# Side-chain replacements in a minibinder against UPF0235 protein HYPDE_39368

The starting design was a 70-residue minibinder that laid two helices against UPF0235 protein HYPDE_39368, from Pseudomonadota. All structures and binding outcomes described here were computed rather than measured.

Target sequence: MSDVRDGAFPERKPWRHGAACVIAHFRLTPKSSKDAVEGVTSTSDGPAFQARVRAVPEHGAANEALEELVARWLNLPKRSVSLASGGKSRLKALRIAGEPEALDRLLQMKINEFQR

Starting design: SPEEKKEILKELRKIRKNLHDMFSIVSDRIDELEESGGGYEEIIAALEEIEESLVELLDAVYDAIKEVEQ

A model of the two together, with the target as the first chain:
Amino acid sequence: MSDVRDGAFPERKPWRHGAACVIAHFRLTPKSSKDAVEGVTSTSDGPAFQARVRAVPEHGAANEALEELVARWLNLPKRSVSLASGGKSRLKALRIAGEPEALDRLLQMKINEFQR
Amino acid sequence: SPEEKKEILKELRKIRKNLHDMFSIVSDRIDELEESGGGYEEIIAALEEIEESLVELLDAVYDAIKEVEQ
Repeated sequence: MSDVRDGAFPERKPWRHGAACVIAHFRLTPKSSKDAVEGVTSTSDGPAFQARVRAVPEHGAANEALEELVARWLNLPKRSVSLASGGKSRLKALRIAGEPEALDRLLQMKINEFQR
Repeated sequence: SPEEKKEILKELRKIRKNLHDMFSIVSDRIDELEESGGGYEEIIAALEEIEESLVELLDAVYDAIKEVEQ
């Protein structure tokens, strides 16, 4: 039975659990000078990881580059990362396959690395 | 004709280049506004709509080039 007497809302993270995955949110800048995940930023849909790719925004090339970047960033197989939504917009949702609790720890470690 | 296809491809490639240039202008301005702090949310949203439309046009031009090339 839940109790909301002293409810503080936890700060939202740029990901949520799914079935055998997490859904992680990115704000992508394509046609950039580098491929990098650079931190967390606020967006109209909540927090998202800030990412840049060199790939041009044409024929899904930037989306594919983001998937590859995120797989490398997390040291996961490329097939574990796929676009869930956000096709032509900067705001992307990526599905990252894996055990959700392990992915939580991995993504939190990456956030901590931005703040060192 | 083969000659007409070559002319169409040249035109489409020029359009694609111009769209990439326009994308860069819009994309750079969005980044600048975000870095300057708050107060530009409505302008950024409008620029993001333009940026998204440019991506749609780039996909259409890519498809047109592939259709002409067969």

The site consisted mostly of loops. The binder's H20 and F23, on its first helix, rested among the target's P30, K31, V56, P57 and E58. Acidic residues from both helices paired with the target's R27 and R90, while the second helix ran past the target's K88 and S89 to its H59. Each variant was compared with the working design, the best obtained up to that point.

## R16S + I30L + E52D + D59Q

Here R16S + I30L + E52D + D59Q was examined, and predicted binding was diminished. The binder's R16 and D59 had formed salt bridges with the target's E58 and K88, while I30 and E52 had touched the target's R90 and S89. Neutral serine and glutamine could not preserve those charge pairs, but the variant had no reliable pose from which to apportion blame.

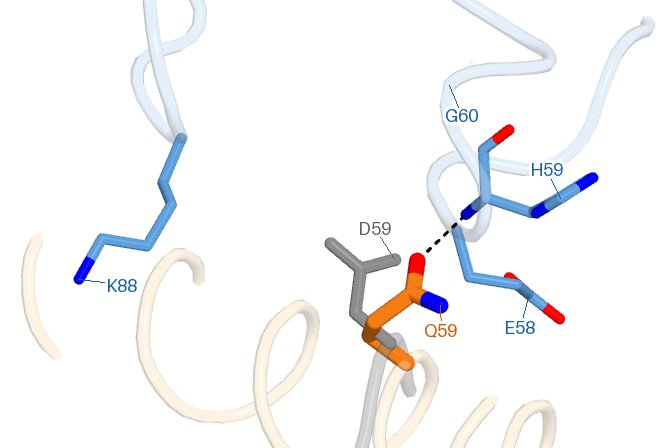
D59Q near the target's E58, H59 and K88, with the old side chain in gray, the new in orange and target residues in blue. Dashes in these pictures mark polar contacts in a single prediction; the discussion ignores those that don't recur across predictions.

## R16K + E34W + L58F + D59L

With R16K + E34W + L58F + D59L, predicted binding came out far weaker than for the working design. Lysine kept the charge at binder position 16, but hydrophobic residues displaced the acids paired with the target's R27 and K88, and phenylalanine added bulk beside its P57. Any of these might explain why the complex could not be modelled with confidence.

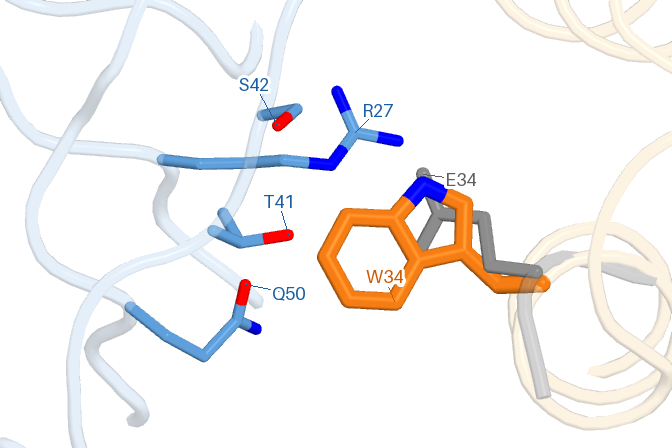
E34W, laid onto the earlier design's pose, near the target's R27, T41, S42 and Q50.

## R16V + S27T + E52Y + L58F

For R16V + S27T + E52Y + L58F, predicted binding went down sharply. Valine removed the charge facing the target's E58, threonine added a branch to the serine that had hydrogen-bonded to its R90, and aromatic rings arrived beside its S89 and P57. The placement was too uncertain to separate these effects.

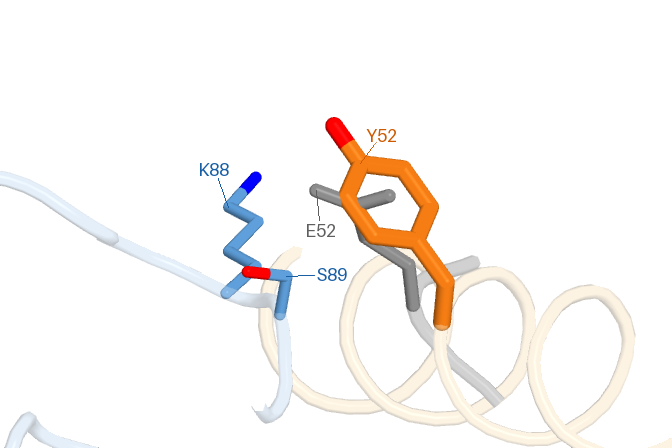
E52Y near the target's K88 and S89.

## E51Q

Against the target, E51Q made for a much worse predicted binder. The binder's E51, on the second helix, had lain against the target's R90 and formed a salt bridge with it. Glutamine has nearly the same shape but no charge, so the charge was probably what mattered, although no dependable pose was available to confirm it.

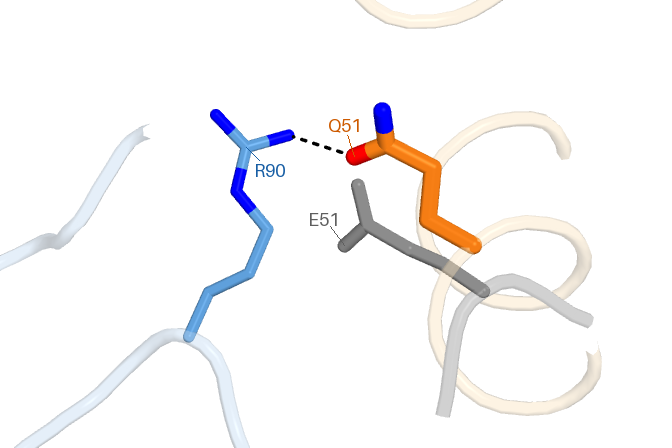
E51Q beside the target's R90.

## D31V + E34K + E51D + D59V

Judged against the working design, D31V + E34K + E51D + D59V conferred greatly diminished predicted binding. The original acids had all paired with the target's R90, R27 or K88. Neutralizing, reversing or shortening them together plausibly spoiled the match to this basic surface, and the binder's position became unclear.

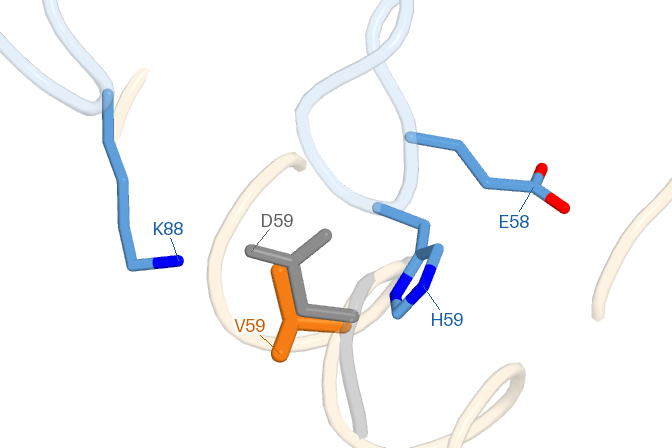
D59V, laid onto the earlier design's pose, near the target's E58, H59 and K88.

## E52D

When E52D was examined alone, predicted binding was reduced. The binder's E52 had rested on the target's S89. Aspartate retains the charge but is one methylene shorter, which suggested that reach mattered here, though the new contacts could not be established.

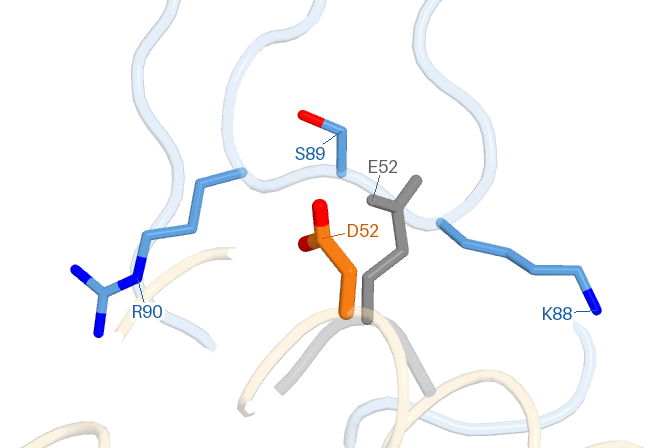
E52D near the target's K88, S89 and R90.

## S24W + D59Y

With S24W + D59Y, modelled binding came out much weaker. The binder's S24 had hydrogen-bonded to the target's K31, and D59 had engaged both the backbone of the target's H59 and its K88. Large rings may have crowded these compact polar contacts, but no convincing arrangement emerged.

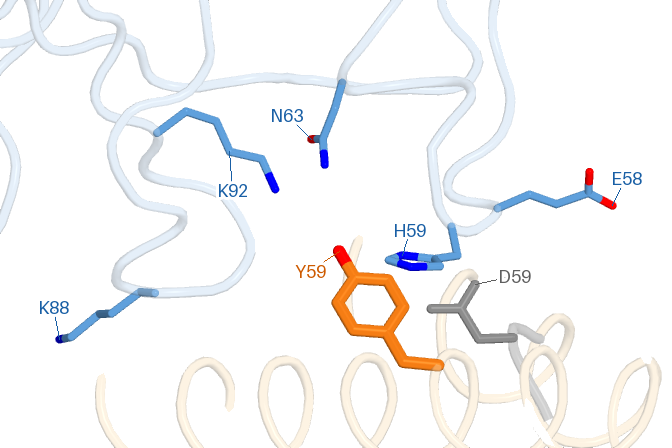
D59Y near the target's E58, H59, K88 and K92.

## S24E

For S24E, predicted binding fell. Glutamate might have turned the hydrogen bond to the target's K31 into a salt bridge, yet the complex was no longer well defined. Perhaps the position lay too close to the target for a longer side chain.

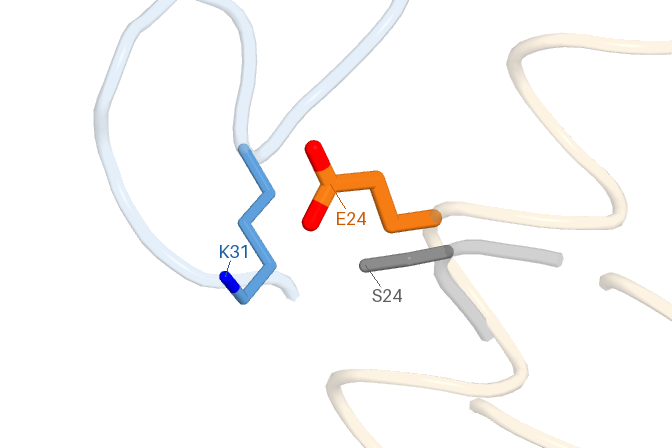
S24E beside the target's K31.

## F23M

F23M made for a worse binder in the predictions, with an uncertain pose. The binder's F23 had nestled against the target's P30, K31 and P57. Flat aromatic rings pack well on prolines, and flexible methionine probably offered a poorer surface despite being hydrophobic.

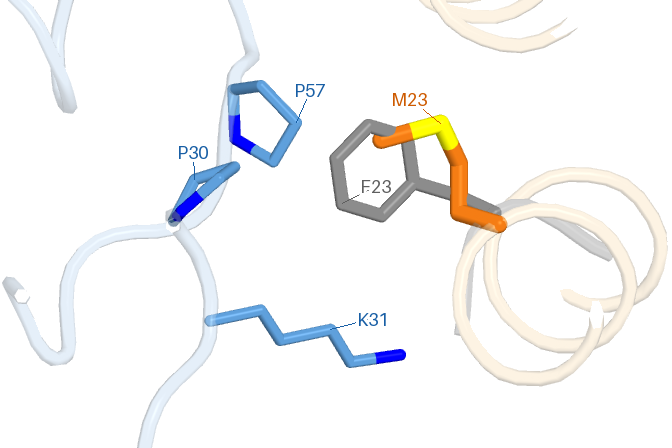
F23M among the target's P30, K31 and P57.

## E48D + D59P

Relative to the working design, E48D + D59P greatly lowered predicted binding. Aspartate shortened the acid that had reached the target's R27. Proline removed the group that had bonded to the target's H59 and K88, and may also have bent the binder's second helix. No trustworthy model distinguished these possibilities.

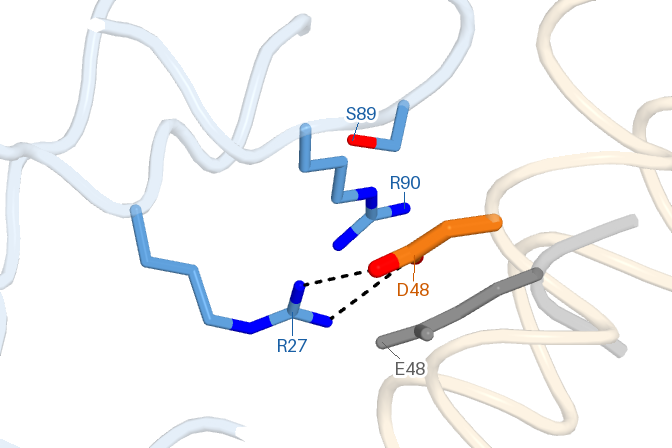
E48D near the target's R27, S89 and R90.

## E34Y + E52H

Here E34Y + E52H was examined, and computed binding was weakened. Tyrosine gave up the salt bridge to the target's R27, and histidine replaced the glutamate beside its S89. Less negative charge opposite a basic surface was a possible cause, although the binding mode remained unresolved.

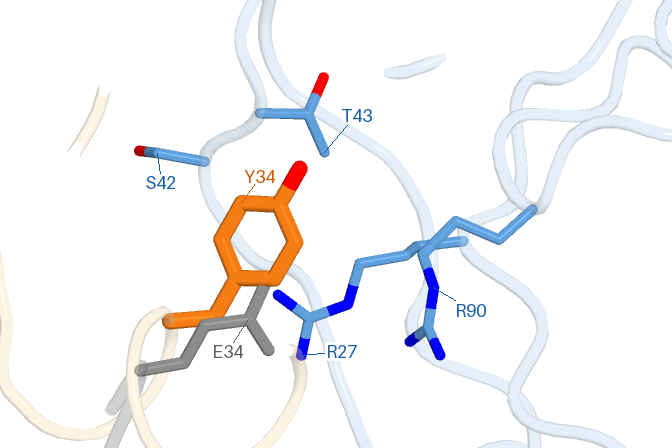
E34Y near the target's R27, S42, T43 and R90.

## D59N

With D59N, predicted binding came out stronger than for the working design. Asparagine kept the hydrogen bond to the backbone of the target's H59 but gave up the salt bridge to its K88. The binder's N59 and L58 now touched the target's E58, while the binder's R16 and Y62 lost their contacts with it. Removing a negative charge near that glutamate may have offset the losses. D59N was carried forward.

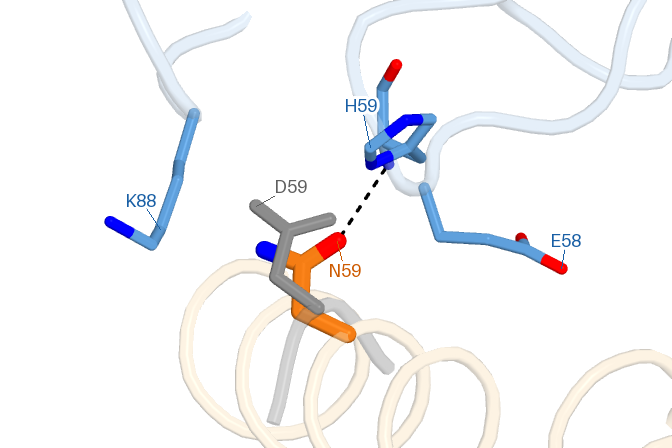
D59N near the target's E58, H59 and K88.

## S24Q + L58H

For S24Q + L58H, predicted binding dropped steeply, and the binder could not be placed reliably. Glutamine lengthened the side chain facing the target's K31, and histidine put a polar ring where leucine had touched its E58. The result fitted a preference for small size at binder position 24 without isolating it.

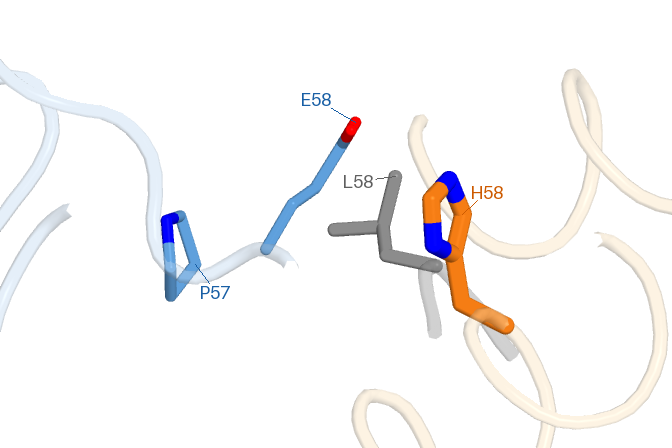
L58H near the target's P57 and E58.

## F23Y + I30V + E56S + N59D

Against the target, F23Y + I30V + E56S + N59D made for a far worse predicted binder. Tyrosine stayed on the target's P30 and P57 but left its K31, valine still touched its R90, and aspartate restored the salt bridge to its K88. Serine remained against that lysine, though without glutamate's charge. Elsewhere, the binder's L58 lost the target's E58, and Y62 lost a hydrogen bond to the target's H59. These modest shifts did not clearly explain so large a decline.

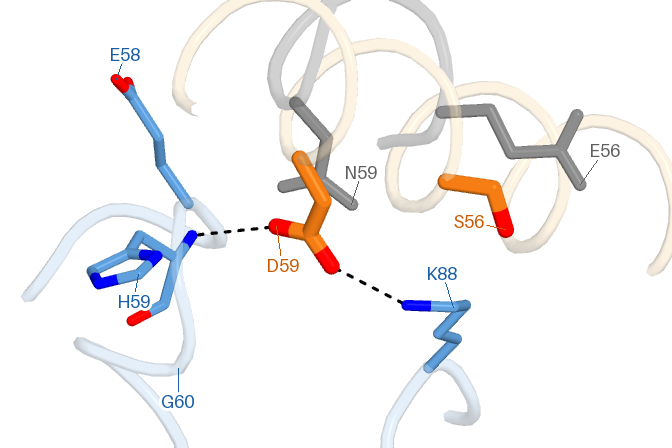
N59D and E56S near the target's E58, H59, G60 and K88.

## F23W

Judged against the working design, F23W conferred much weaker predicted binding. Tryptophan preserved aromatic character, but its double ring may have been too large for the space among the target's P30, K31 and P57. The model was too uncertain to show where it went.

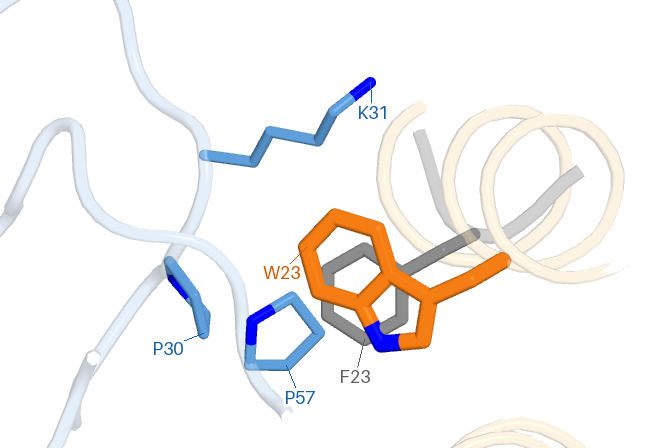
F23W among the target's P30, K31 and P57.

## I30Y

When I30Y was examined, predicted binding was diminished. Tyrosine on the first helix leaned on the target's R90 as isoleucine had, and no other contact changed. The contacts therefore left the result unexplained, although a bulky ring may have fitted less comfortably there.

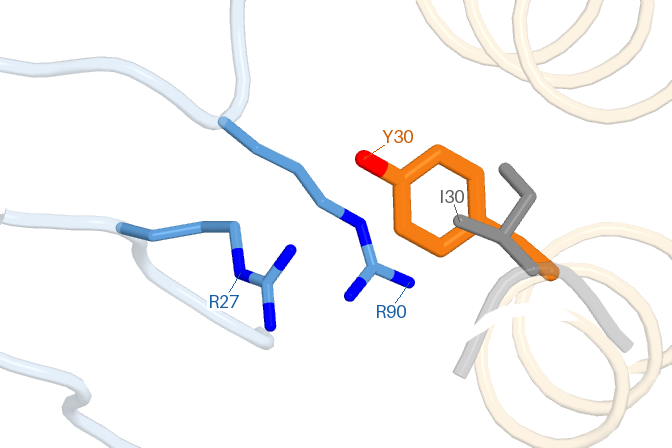
I30Y near the target's R27 and R90.

## H20L + F23Y + I30V + I65R

With H20L + F23Y + I30V + I65R, predicted binding came out stronger than for the working design. Leucine kept histidine's packing on the target's K31 and V56, a largely nonpolar contact suited to it, but no longer reached the target's E58. Tyrosine and valine retained their predecessors' contacts, and R65 made no persistent one.

The binder's R16 regained its salt bridge to the target's E58, while L58 and N59 left that residue and Y62 lost its hydrogen bond to the target's H59. No single replacement could be credited, and all four were carried forward.

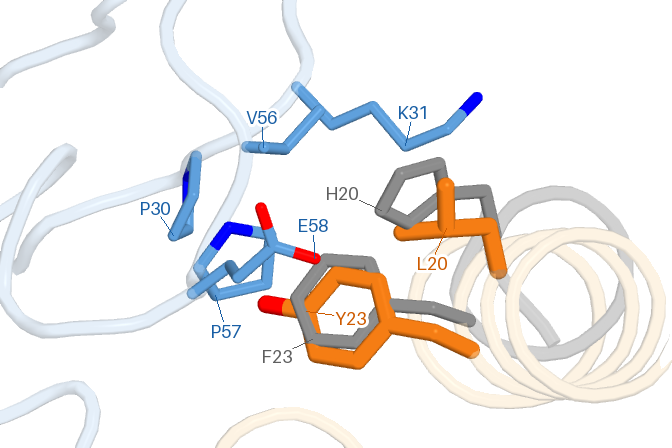
H20L and F23Y near the target's P30, K31, V56, P57 and E58.

## S27M + N59D

For S27M + N59D, predicted binding went up greatly. The binder's S27 had hydrogen-bonded to the target's R90, whereas methionine spread across the target's T29, P30 and R90. Aspartate recovered the salt bridge to the target's K88 and kept the bond to its H59 backbone. The binder's L58 returned to the target's P57, and E51 stopped packing against the target's R90 while remaining paired with it.

Broader nonpolar packing by methionine was a plausible source of the gain, since aspartate had earlier done less well than asparagine, but the two replacements were not separated in this background. Both were kept.

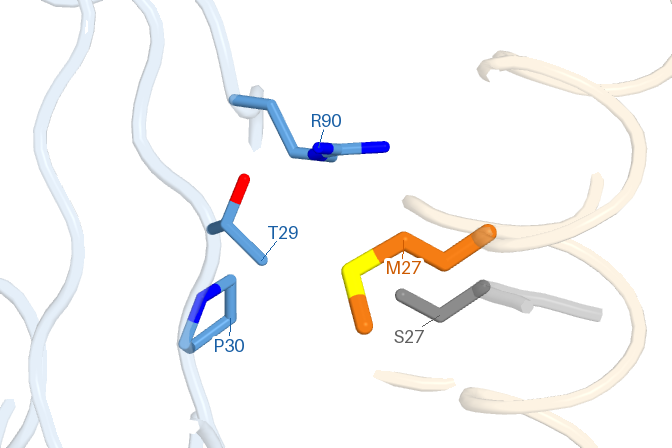
S27M against the target's T29, P30 and R90.

## The final design

The best design overall carried H20L + F23Y + S27M + I30V + I65R, with position 59 back at aspartate. It was predicted to bind far better than the starting design, through a confidently modelled interface in which the binder's R65 now joined R16 in pairing with the target's E58.

Final design: SPEEKKEILKELRKIRKNLLDMYSIVMDRVDELEESGGGYEEIIAALEEIEESLVELLDAVYDARKEVEQ

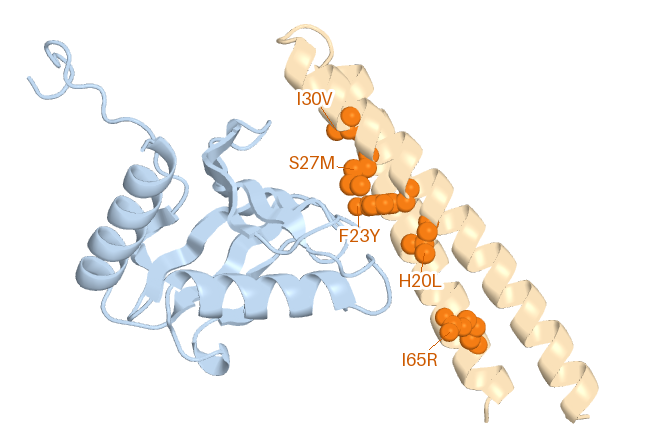
The whole final complex, with the target in pale blue, the binder in pale orange and side chains that differ from the start as orange spheres.

## What the target wanted from a binder

The predictions favored a largely hydrophobic patch, formed by the binder's L20, Y23, M27, V55 and L58, over the target's T29, P30, K31, V56 and P57. Position 23 appeared to need a single aromatic ring, and position 24 a small hydrogen-bonding side chain facing the target's K31.

Around this patch, the favored design matched the target's charges. The binder's D31, E34 and E51 paired with the target's R27 and R90, its E52 and E56 lay along the target's K88 and S89 loop, and its arginines at 16 and 65 met the target's E58. At binder position 59, either aspartate or asparagine could hold the backbone of the target's H59, with Y62 packed alongside.

The clearest changes to avoid, each predicted to weaken binding on its own, were neutralizing the binder's E51, shortening E52, and placing methionine or tryptophan at 23, glutamate at 24 or tyrosine at 30.